User: The target is a DUF6566 domain-containing protein from Bacteria candidate phyla.

Target sequence: MVQRKIFPAYGGYNVAVASEQMKDGKWAAVATITHSTGTGQRIIDLPIPNQRFETEEEAERSVVKMAMEWIDRNAPSEESGDPAKVA

Starting antibody Fv, with heavy (HC) and light (LC) chains each numbered sequentially: VH: QVQLVQSGAEVKKPGASVKLSCKASGFTFTESYMSWVRQAPGQGLEWMGEIDIGDGYTNYAQKFQGRVTITADTSTSTAYMELSSLRSEDTAVYYCARRLRYYEVPPDSHDIRQKQSWGQGTLVTVSS VL: DIQMTQSPSSLSASVGDKVTITCHASQGILNQLAWYQQKPGKAPKPLIYAASLRESGVPSRFSGGGSGADYTLTISSLQPEDFATYYCQQYLQYPLTFGQGTKVEIK

In silico complex, binder last:
């Protein structure tokens, strides 16, 4: 299991981050956003980064920044098409 | 229900171009990436590139950079792939494949929305 | 580019057997791995996302596992409809890349 760092955000959002050192010594990271609503849970995969970083901290900060920007643009975006109550 | 319906088979001569279509229904088109993947006869799967439909941004495999163009028309929910300067080794079945930017876990069901869906494939034959 | 190598390239098995297919990435991929099933003349069918999550409608006999650079697809009790070619794919970074495939045949 990939070990993830969890960053709570506002509005019922959480950000889970994992990083790994690549073959060339640089770092890659991924993040997922989890949004719990009254009708379910939505899991958002962020775009694949096209950049690598010299340190783990830089890689993690980059994907956290991307996640927070996504949350800022989309919160509080509850609408039709979010998890159906039956679902 | 999610459907990806691709255009029909093509026969082309070397040096020509082909433009394939992939019509989508049953999901929010702009919340998806659309990939194009090909498979030569008897061979494995080869990723060619993809478009983020919502913002129009594309990524291509280096092998196809300069020959492939992937586009989307949001008014018709149709993705396109154009491959130019065709060669005999471009003979393959070409698939469109959708992946969502997200998936949902409903509180009362394990019936999550599919992350990915694939079209039926389009055979392109390049022969002299 | 991240190279994906599947093992074995082919295998023969009987209905009811447990089947394990491995996928090795040339570097760690943070569980950004998908599995697909393909039957002759058909499009690939998505099975697993994020190394271990089953796509909707995939039978529970299919499971994915692994971490780092090494991943597995397991079919706990092989059924007649499971004879197919299986592919892994990494999506940690562009270009997205597939393994070469593993053909599962009836014994």
């Amino acid at each position: 299991m990939v070990q993830r760092k969890i960053f709570p955000a506002y509005g019922g959002y959480n950000v889970a981050v994992a990083s790994e050192q690549m073959k060339d010594g640089k770092w890659a990271a991924v993040a997922t956003i989890t949004h719990s609503t009254g009708t379910g849970q939505r899991i958002i995969d962020l775009p694949i980064p096209n950049q690598r970083f010299e340190t783990e901290e830089e890689a993690e900060r980059s994907v956290v920044k991307m996640a927070m920007e996504w949350i800022d643009r989309n919160a509080p975006s509850e609408e039709s098409g979010d998890p159906a109550k039956v679902a | 229900q999610v459907q990806l319906v691709q255009s029909g088979a093509e026969v082309k001569k070397p040096g020509a171009s082909v433009k394939l279509s992939c019509k989508a229904s049953g999901f929010t088109f702009t919340e998806s990436y659309m990939s194009w993947v090909r498979q030569a006869p008897g061979q494995g799967l080869e990723w060619m590139g993809e478009i983020d439909i919502g913002d129009g941004y594309t990524n291509y495999a280096q092998k196809f950079q300069g020959r492939v163009t992937i586009t989307a028309d949001t008014s018709t929910s149709t993705a396109y792939m154009e491959l130019s300067s065709l060669r005999s080794e471009d003979t393959a079945v070409y698939y469109c494949a959708r992946r969502l930017r997200y998936y949902e876990v409903p509180p009362d069901s394990h019936d999550i929305r599919q992350k990915q869906s694939w079209g039926q494939g389009t055979l392109v034959t390049v022969s002299s | 580019d991240i190279q994906m190598t599947q093992s074995p390239s082919s295998l023969s098995a009987s209905v009811g057997d447990k089947v394990t297919i491995t996928c090795h990435a040339s570097q760690g991929i943070l569980n950004q791995l998908a599995w697909y099933q393909q039957k002759p003349g058909k499009a690939p069918k998505p099975l697993i996302y994020a190394a271990s999550l089953r796509e909707s409608g995939v039978p529970s006999r299919f499971s994915g596992g692994g971490s780092g650079a090494d991943y597995t697809l397991t079919i706990s009790s092989l059924q007649p409809e499971d004879f197919a070619t299986y592919y892994c794919q990494q999506y940690l970074q562009y270009p997205l890349t597939f393994g070469q495939g593993t053909k599962v045949e009836i014994k």

All structures and binding effects here are computed predictions, not measurements.

What does LC Q93E do?

Expert: Predicted binding is stronger. In CDR-L3, Q93 hydrogen-bonds to target R52, and glutamate turns that link into a salt bridge. The side chains are nearly the same shape, so the gain likely comes from pairing opposite charges. This design becomes the running best.

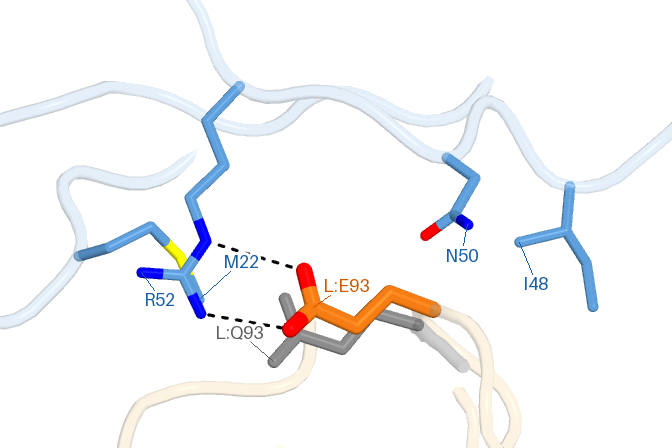
LC Q93E near target M22, I48, N50 and R52, with the old side chain gray, the new one orange and target residues blue. Here and below, any dashes link polar atoms that lie close in one sampled model; the discussion ignores those that don't recur across predictions.

User: What about HC Y33F?

Expert: Predicted binding stays about the same. This CDR-H1 tyrosine only grazes target L46 and P47. Phenylalanine, lacking the hydroxyl, rests against P47, but to no evident benefit. The running best keeps Y33.

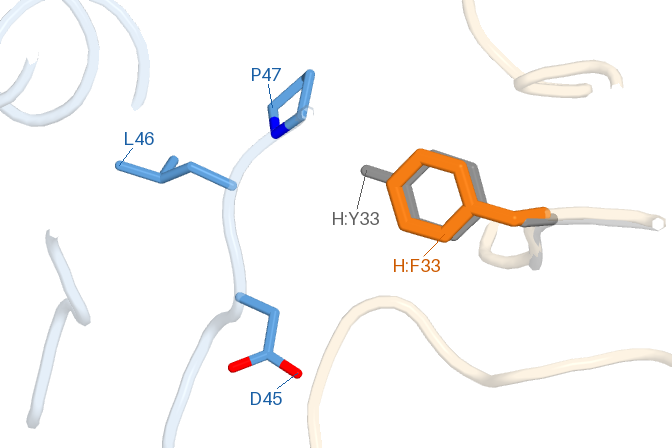
HC Y33F beside target D45, L46 and P47.

User: How does LC L92N fare?

Expert: It weakens predicted binding and is dropped. In CDR-L3, leucine lies against target M22. Asparagine instead touches target V30 and makes a backbone hydrogen bond with target I48, and the whole pose shifts. New contacts appear, including a salt bridge from HC D55 to target R73, while HC P107 leaves target T39 and G40. Those gains apparently cannot replace the original fit, with its hydrophobic leucine-methionine pairing.

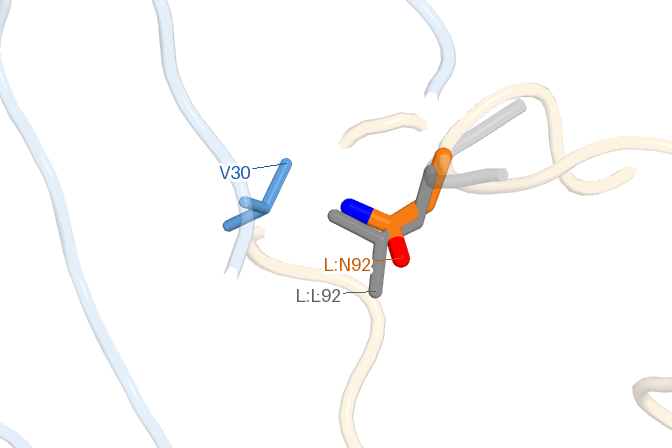
LC L92N near target V30, with the old binder overlaid on the new pose.

User: And HC P107D?

Expert: Predicted binding strengthens. This CDR-H3 position sits against target T39 and G40 before and after, but aspartate adds a backbone-to-backbone hydrogen bond with T39. Proline has no amide hydrogen and restricts the backbone, so removing it may matter more than adding a charge. LC Q27 also gains a hydrogen bond to the backbone of target K23. The running best now carries LC Q93E + HC P107D.

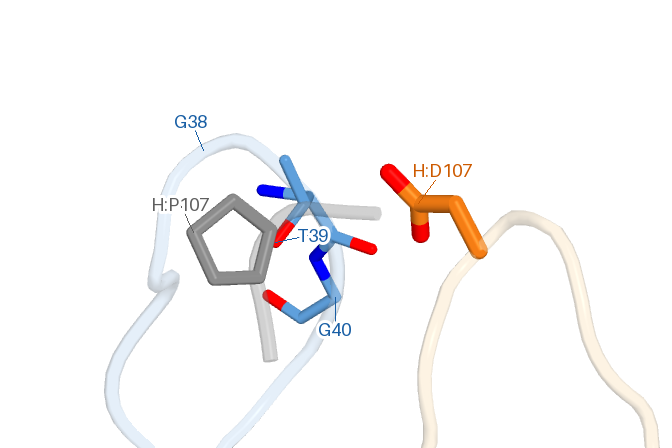
HC P107D beside target G38, T39 and G40, with the old binder overlaid on the new pose.

User: What happens with HC R99I + LC Y49S?

Expert: There is little difference in predicted binding, and neither change is kept. HC R99, in CDR-H3, brushes target I48, while the framework residue LC Y49 leans on target D45 and hydrogen-bonds to it. Neither replacement keeps a steady contact. The tyrosine's bond therefore looks dispensable, although one change could be masking the other.

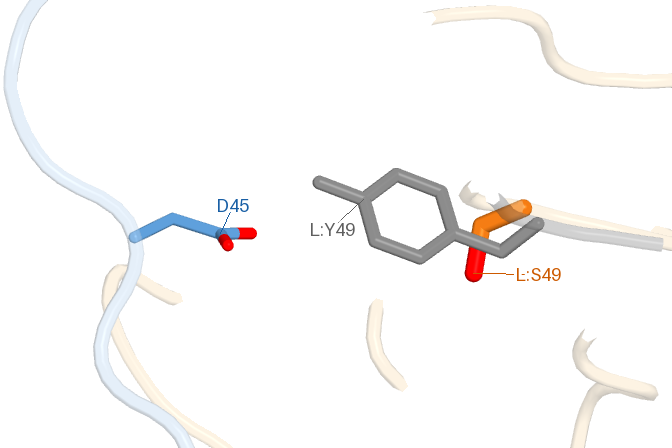
LC Y49S next to target D45.

User: What comes of HC D55E?

Expert: Predicted binding is essentially unchanged. Neither acid makes a lasting target contact from this CDR-H2 position, so the extra length seems to reach nothing useful. D55 stays.

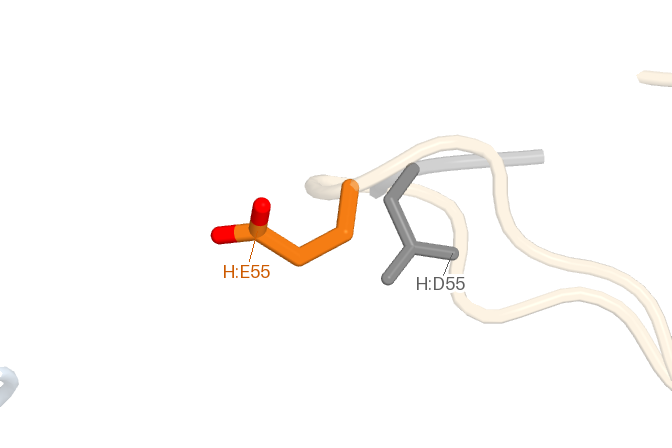
HC D55E, with no target residue close enough to draw.

User: How about HC Y102E + LC E93N?

Expert: This design has much weaker predicted binding and is set aside. HC Y102, in CDR-H3, lies against target R42 and I44. Glutamate keeps the I44 contact and forms a salt bridge with R42, but gives up the broad aromatic surface. Meanwhile, LC N93 loses the salt bridge to target R52, and LC L30 slips off target A29 and V30. The new ion pair does not rescue the design, though the blame cannot be divided between the changes.

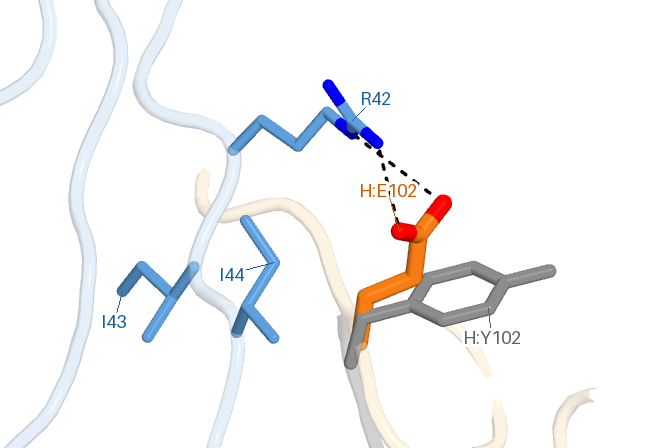
HC Y102E beside target R42, I43 and I44.

User: What is the effect of HC R101Q?

Expert: Predicted binding holds about level. This CDR-H3 residue hydrogen-bonds to target D45 backbone to backbone, and glutamine preserves that bond, suggesting the positive charge is not essential. The running best retains R101.

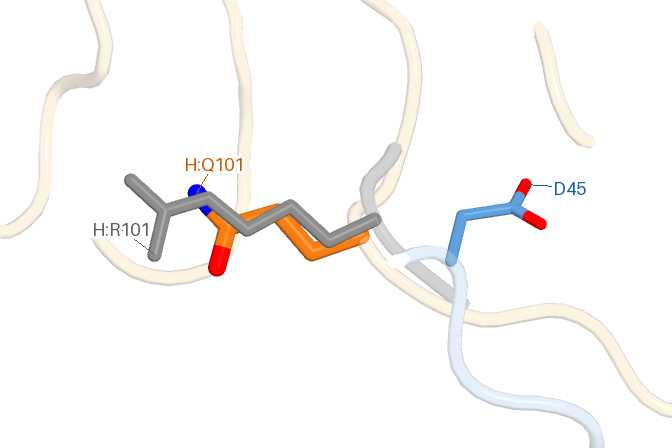
HC R101Q next to target D45.

User: And HC Y33F again, now that HC D107 is in place?

Expert: Once more, predicted binding hardly moves. Tyrosine skims target L46, P47 and I48, and phenylalanine skims only P47. The hydroxyl seems unimportant at this edge of the interface, and the change is not kept.

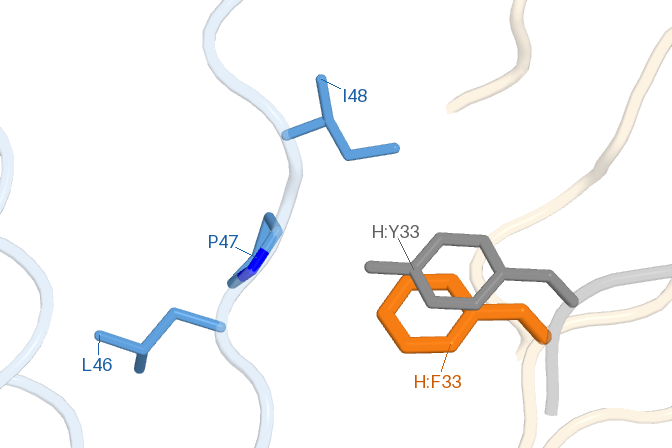
HC Y33F near target L46, P47 and I48.

User: What does LC Y91F do?

Expert: It leaves predicted binding much as it was. Either ring at this CDR-L3 position makes only glancing contact with target I48. LC L96 gains a contact with I48, to no clear advantage, so Y91 remains.

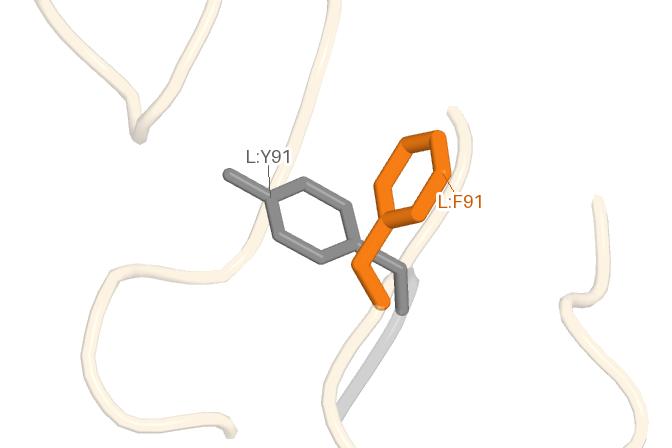
LC Y91F, with no target residue near enough to show.

User: How does LC N31G turn out?

Expert: Predicted binding is neither clearly stronger nor weaker. In CDR-L1, asparagine touches target V2, and glycine gives that up, so the contact probably contributes little. The running best is unchanged.

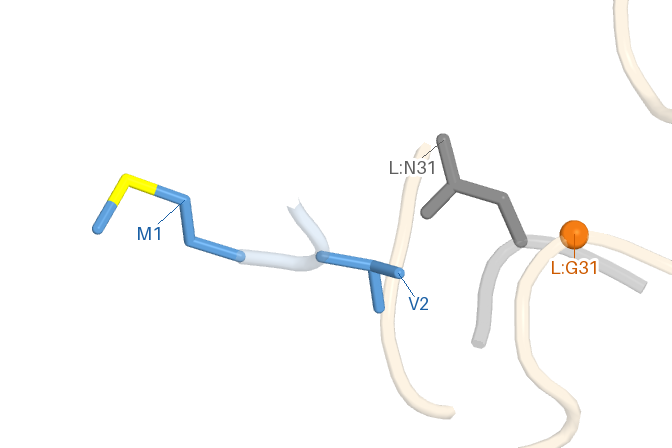
LC N31G near target M1 and V2.

User: What about HC R101L + LC E93Q?

Expert: Predicted binding is far weaker, and both changes are discarded. LC Q93 reduces the salt bridge with target R52 to a hydrogen bond, undoing the earlier gain. HC L101 loses the backbone bond to target D45. Further along CDR-H3, V105 and D107 lose their backbone bonds to target Q41 and T39, and Y103 stops resting on target I43. Leucine may unsettle the loop where polar glutamine does not, but no design tests it alone.

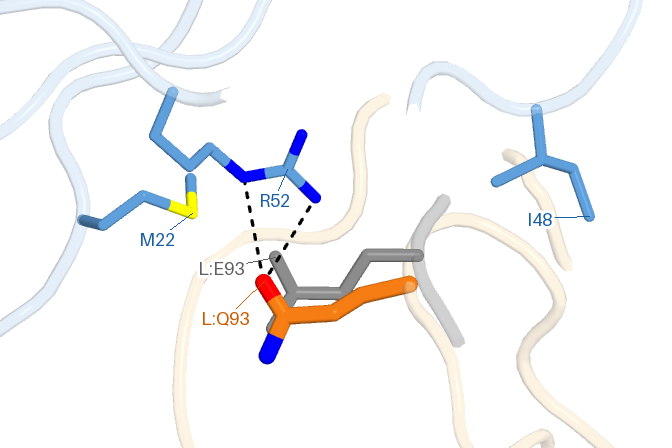
LC E93Q near target M22, I48 and R52.

User: And LC Y91E?

Expert: The result is weaker predicted binding, so Y91 stays. Glutamate, like tyrosine, only brushes target I48, so direct contacts do not explain the loss. Elsewhere, hydrogen bonds from LC Q27 to target K23 and LC Y49 to target D45 disappear. Since phenylalanine is tolerated, the ring may support the surrounding binder structure, or a charge may be unwelcome here.

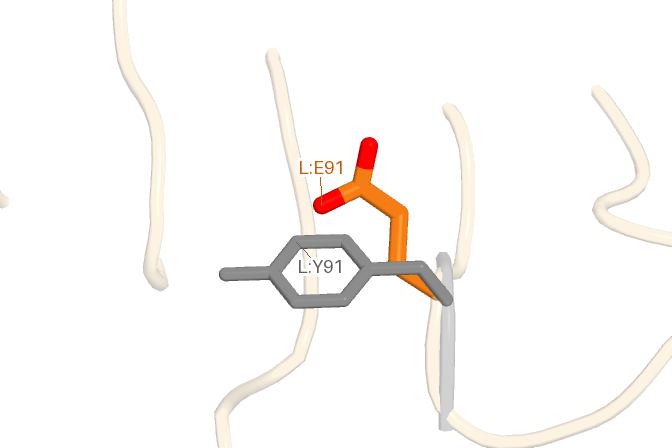
LC Y91E, with no target residue within drawing range.

User: What happens with LC L92K?

Expert: Predicted binding becomes much weaker, and the change is rejected. Leucine nestles against target M22 and A28. Lysine loses both contacts and brings a positive charge close to target R52. Together with the asparagine result, this suggests the position needs a hydrophobic side chain, with repulsion adding to the cost for lysine.

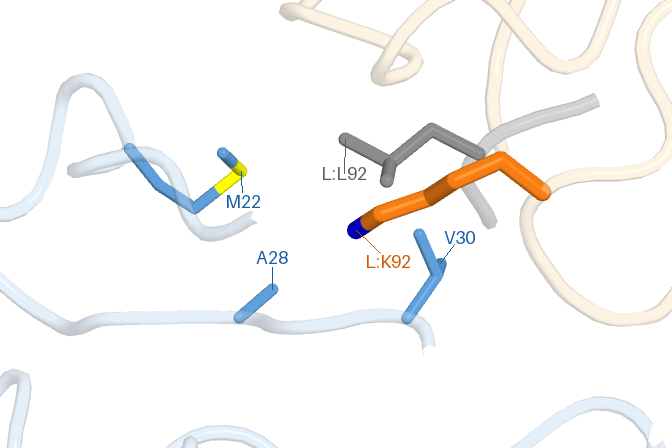
LC L92K near target M22, A28 and V30.

User: How does HC R99K + LC L30I do?

Expert: Predicted binding is stronger, and this design becomes the running best. HC K99 gives up arginine's faint contact with target I48. In CDR-L1, I30 keeps leucine's contacts with target A18, S19, E20, A29 and V30, and trades V2 for A28. LC Q27 switches its hydrogen bond from target K23 to R52, and LC Y94 gains a contact with target N50. Isoleucine's branching may suit this strand surface better, but neither change is isolated, so the credit belongs to the pair.

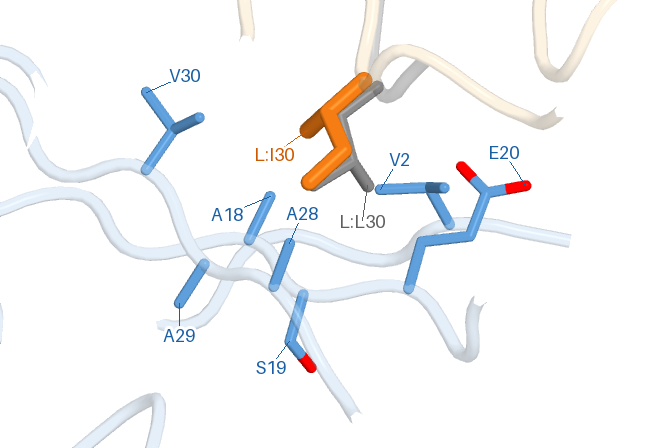
LC L30I against target V2, A18, S19, E20, A28, A29 and V30.

User: Which design is best overall?

Expert: The one combining HC R99K + HC P107D + LC L30I + LC Q93E. Its predicted binding is far stronger than the starting design's, and its modelled interface is confident.

Final sequence: VH: QVQLVQSGAEVKKPGASVKLSCKASGFTFTESYMSWVRQAPGQGLEWMGEIDIGDGYTNYAQKFQGRVTITADTSTSTAYMELSSLRSEDTAVYYCARKLRYYEVPDDSHDIRQKQSWGQGTLVTVSS VL: DIQMTQSPSSLSASVGDKVTITCHASQGIINQLAWYQQKPGKAPKPLIYAASLRESGVPSRFSGGGSGADYTLTISSLQPEDFATYYCQQYLEYPLTFGQGTKVEIK

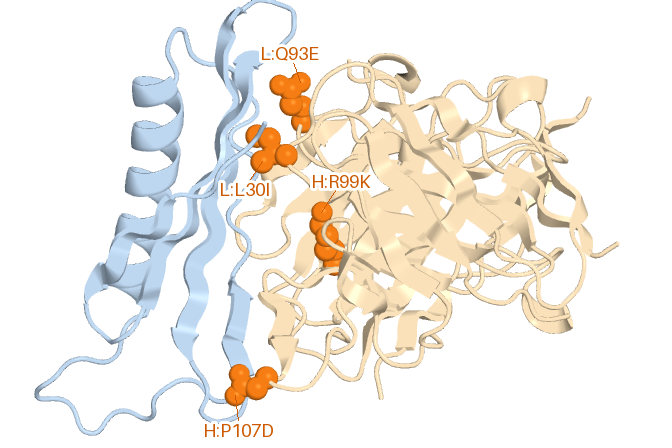
The final complex, with the target pale blue, the binder pale orange and side chains that differ from the start as orange spheres.

User: What does this target want from a binder?

Expert: The predictions favor a CDR-H3 that runs alongside a target strand, with backbone hydrogen bonds from HC 101, 103, 105 and 107 to target D45, I43, Q41 and T39. That pairing works with arginine or glutamine at HC 101, and aspartate outperforms proline at HC 107. In the best design, HC Y102 covers target R42 and I44, and HC K115 forms a salt bridge with target D45, though neither is tested alone.

On the light chain, they favor an acid at LC 93 facing target R52, hydrophobic leucine at LC 92 against target M22, and an aromatic ring at LC 91. A branched hydrophobic residue at LC 30 covers the target surface around A18 and V30.

They argue against polar or positive residues at LC 92, an acid at LC 91, and losing the charge at LC 93. Leucine at HC 101 and glutamate at HC 102 are suspect, though each appears only with a second change. The substitutions tried at HC 33, HC 55 and LC 31 make little predicted difference.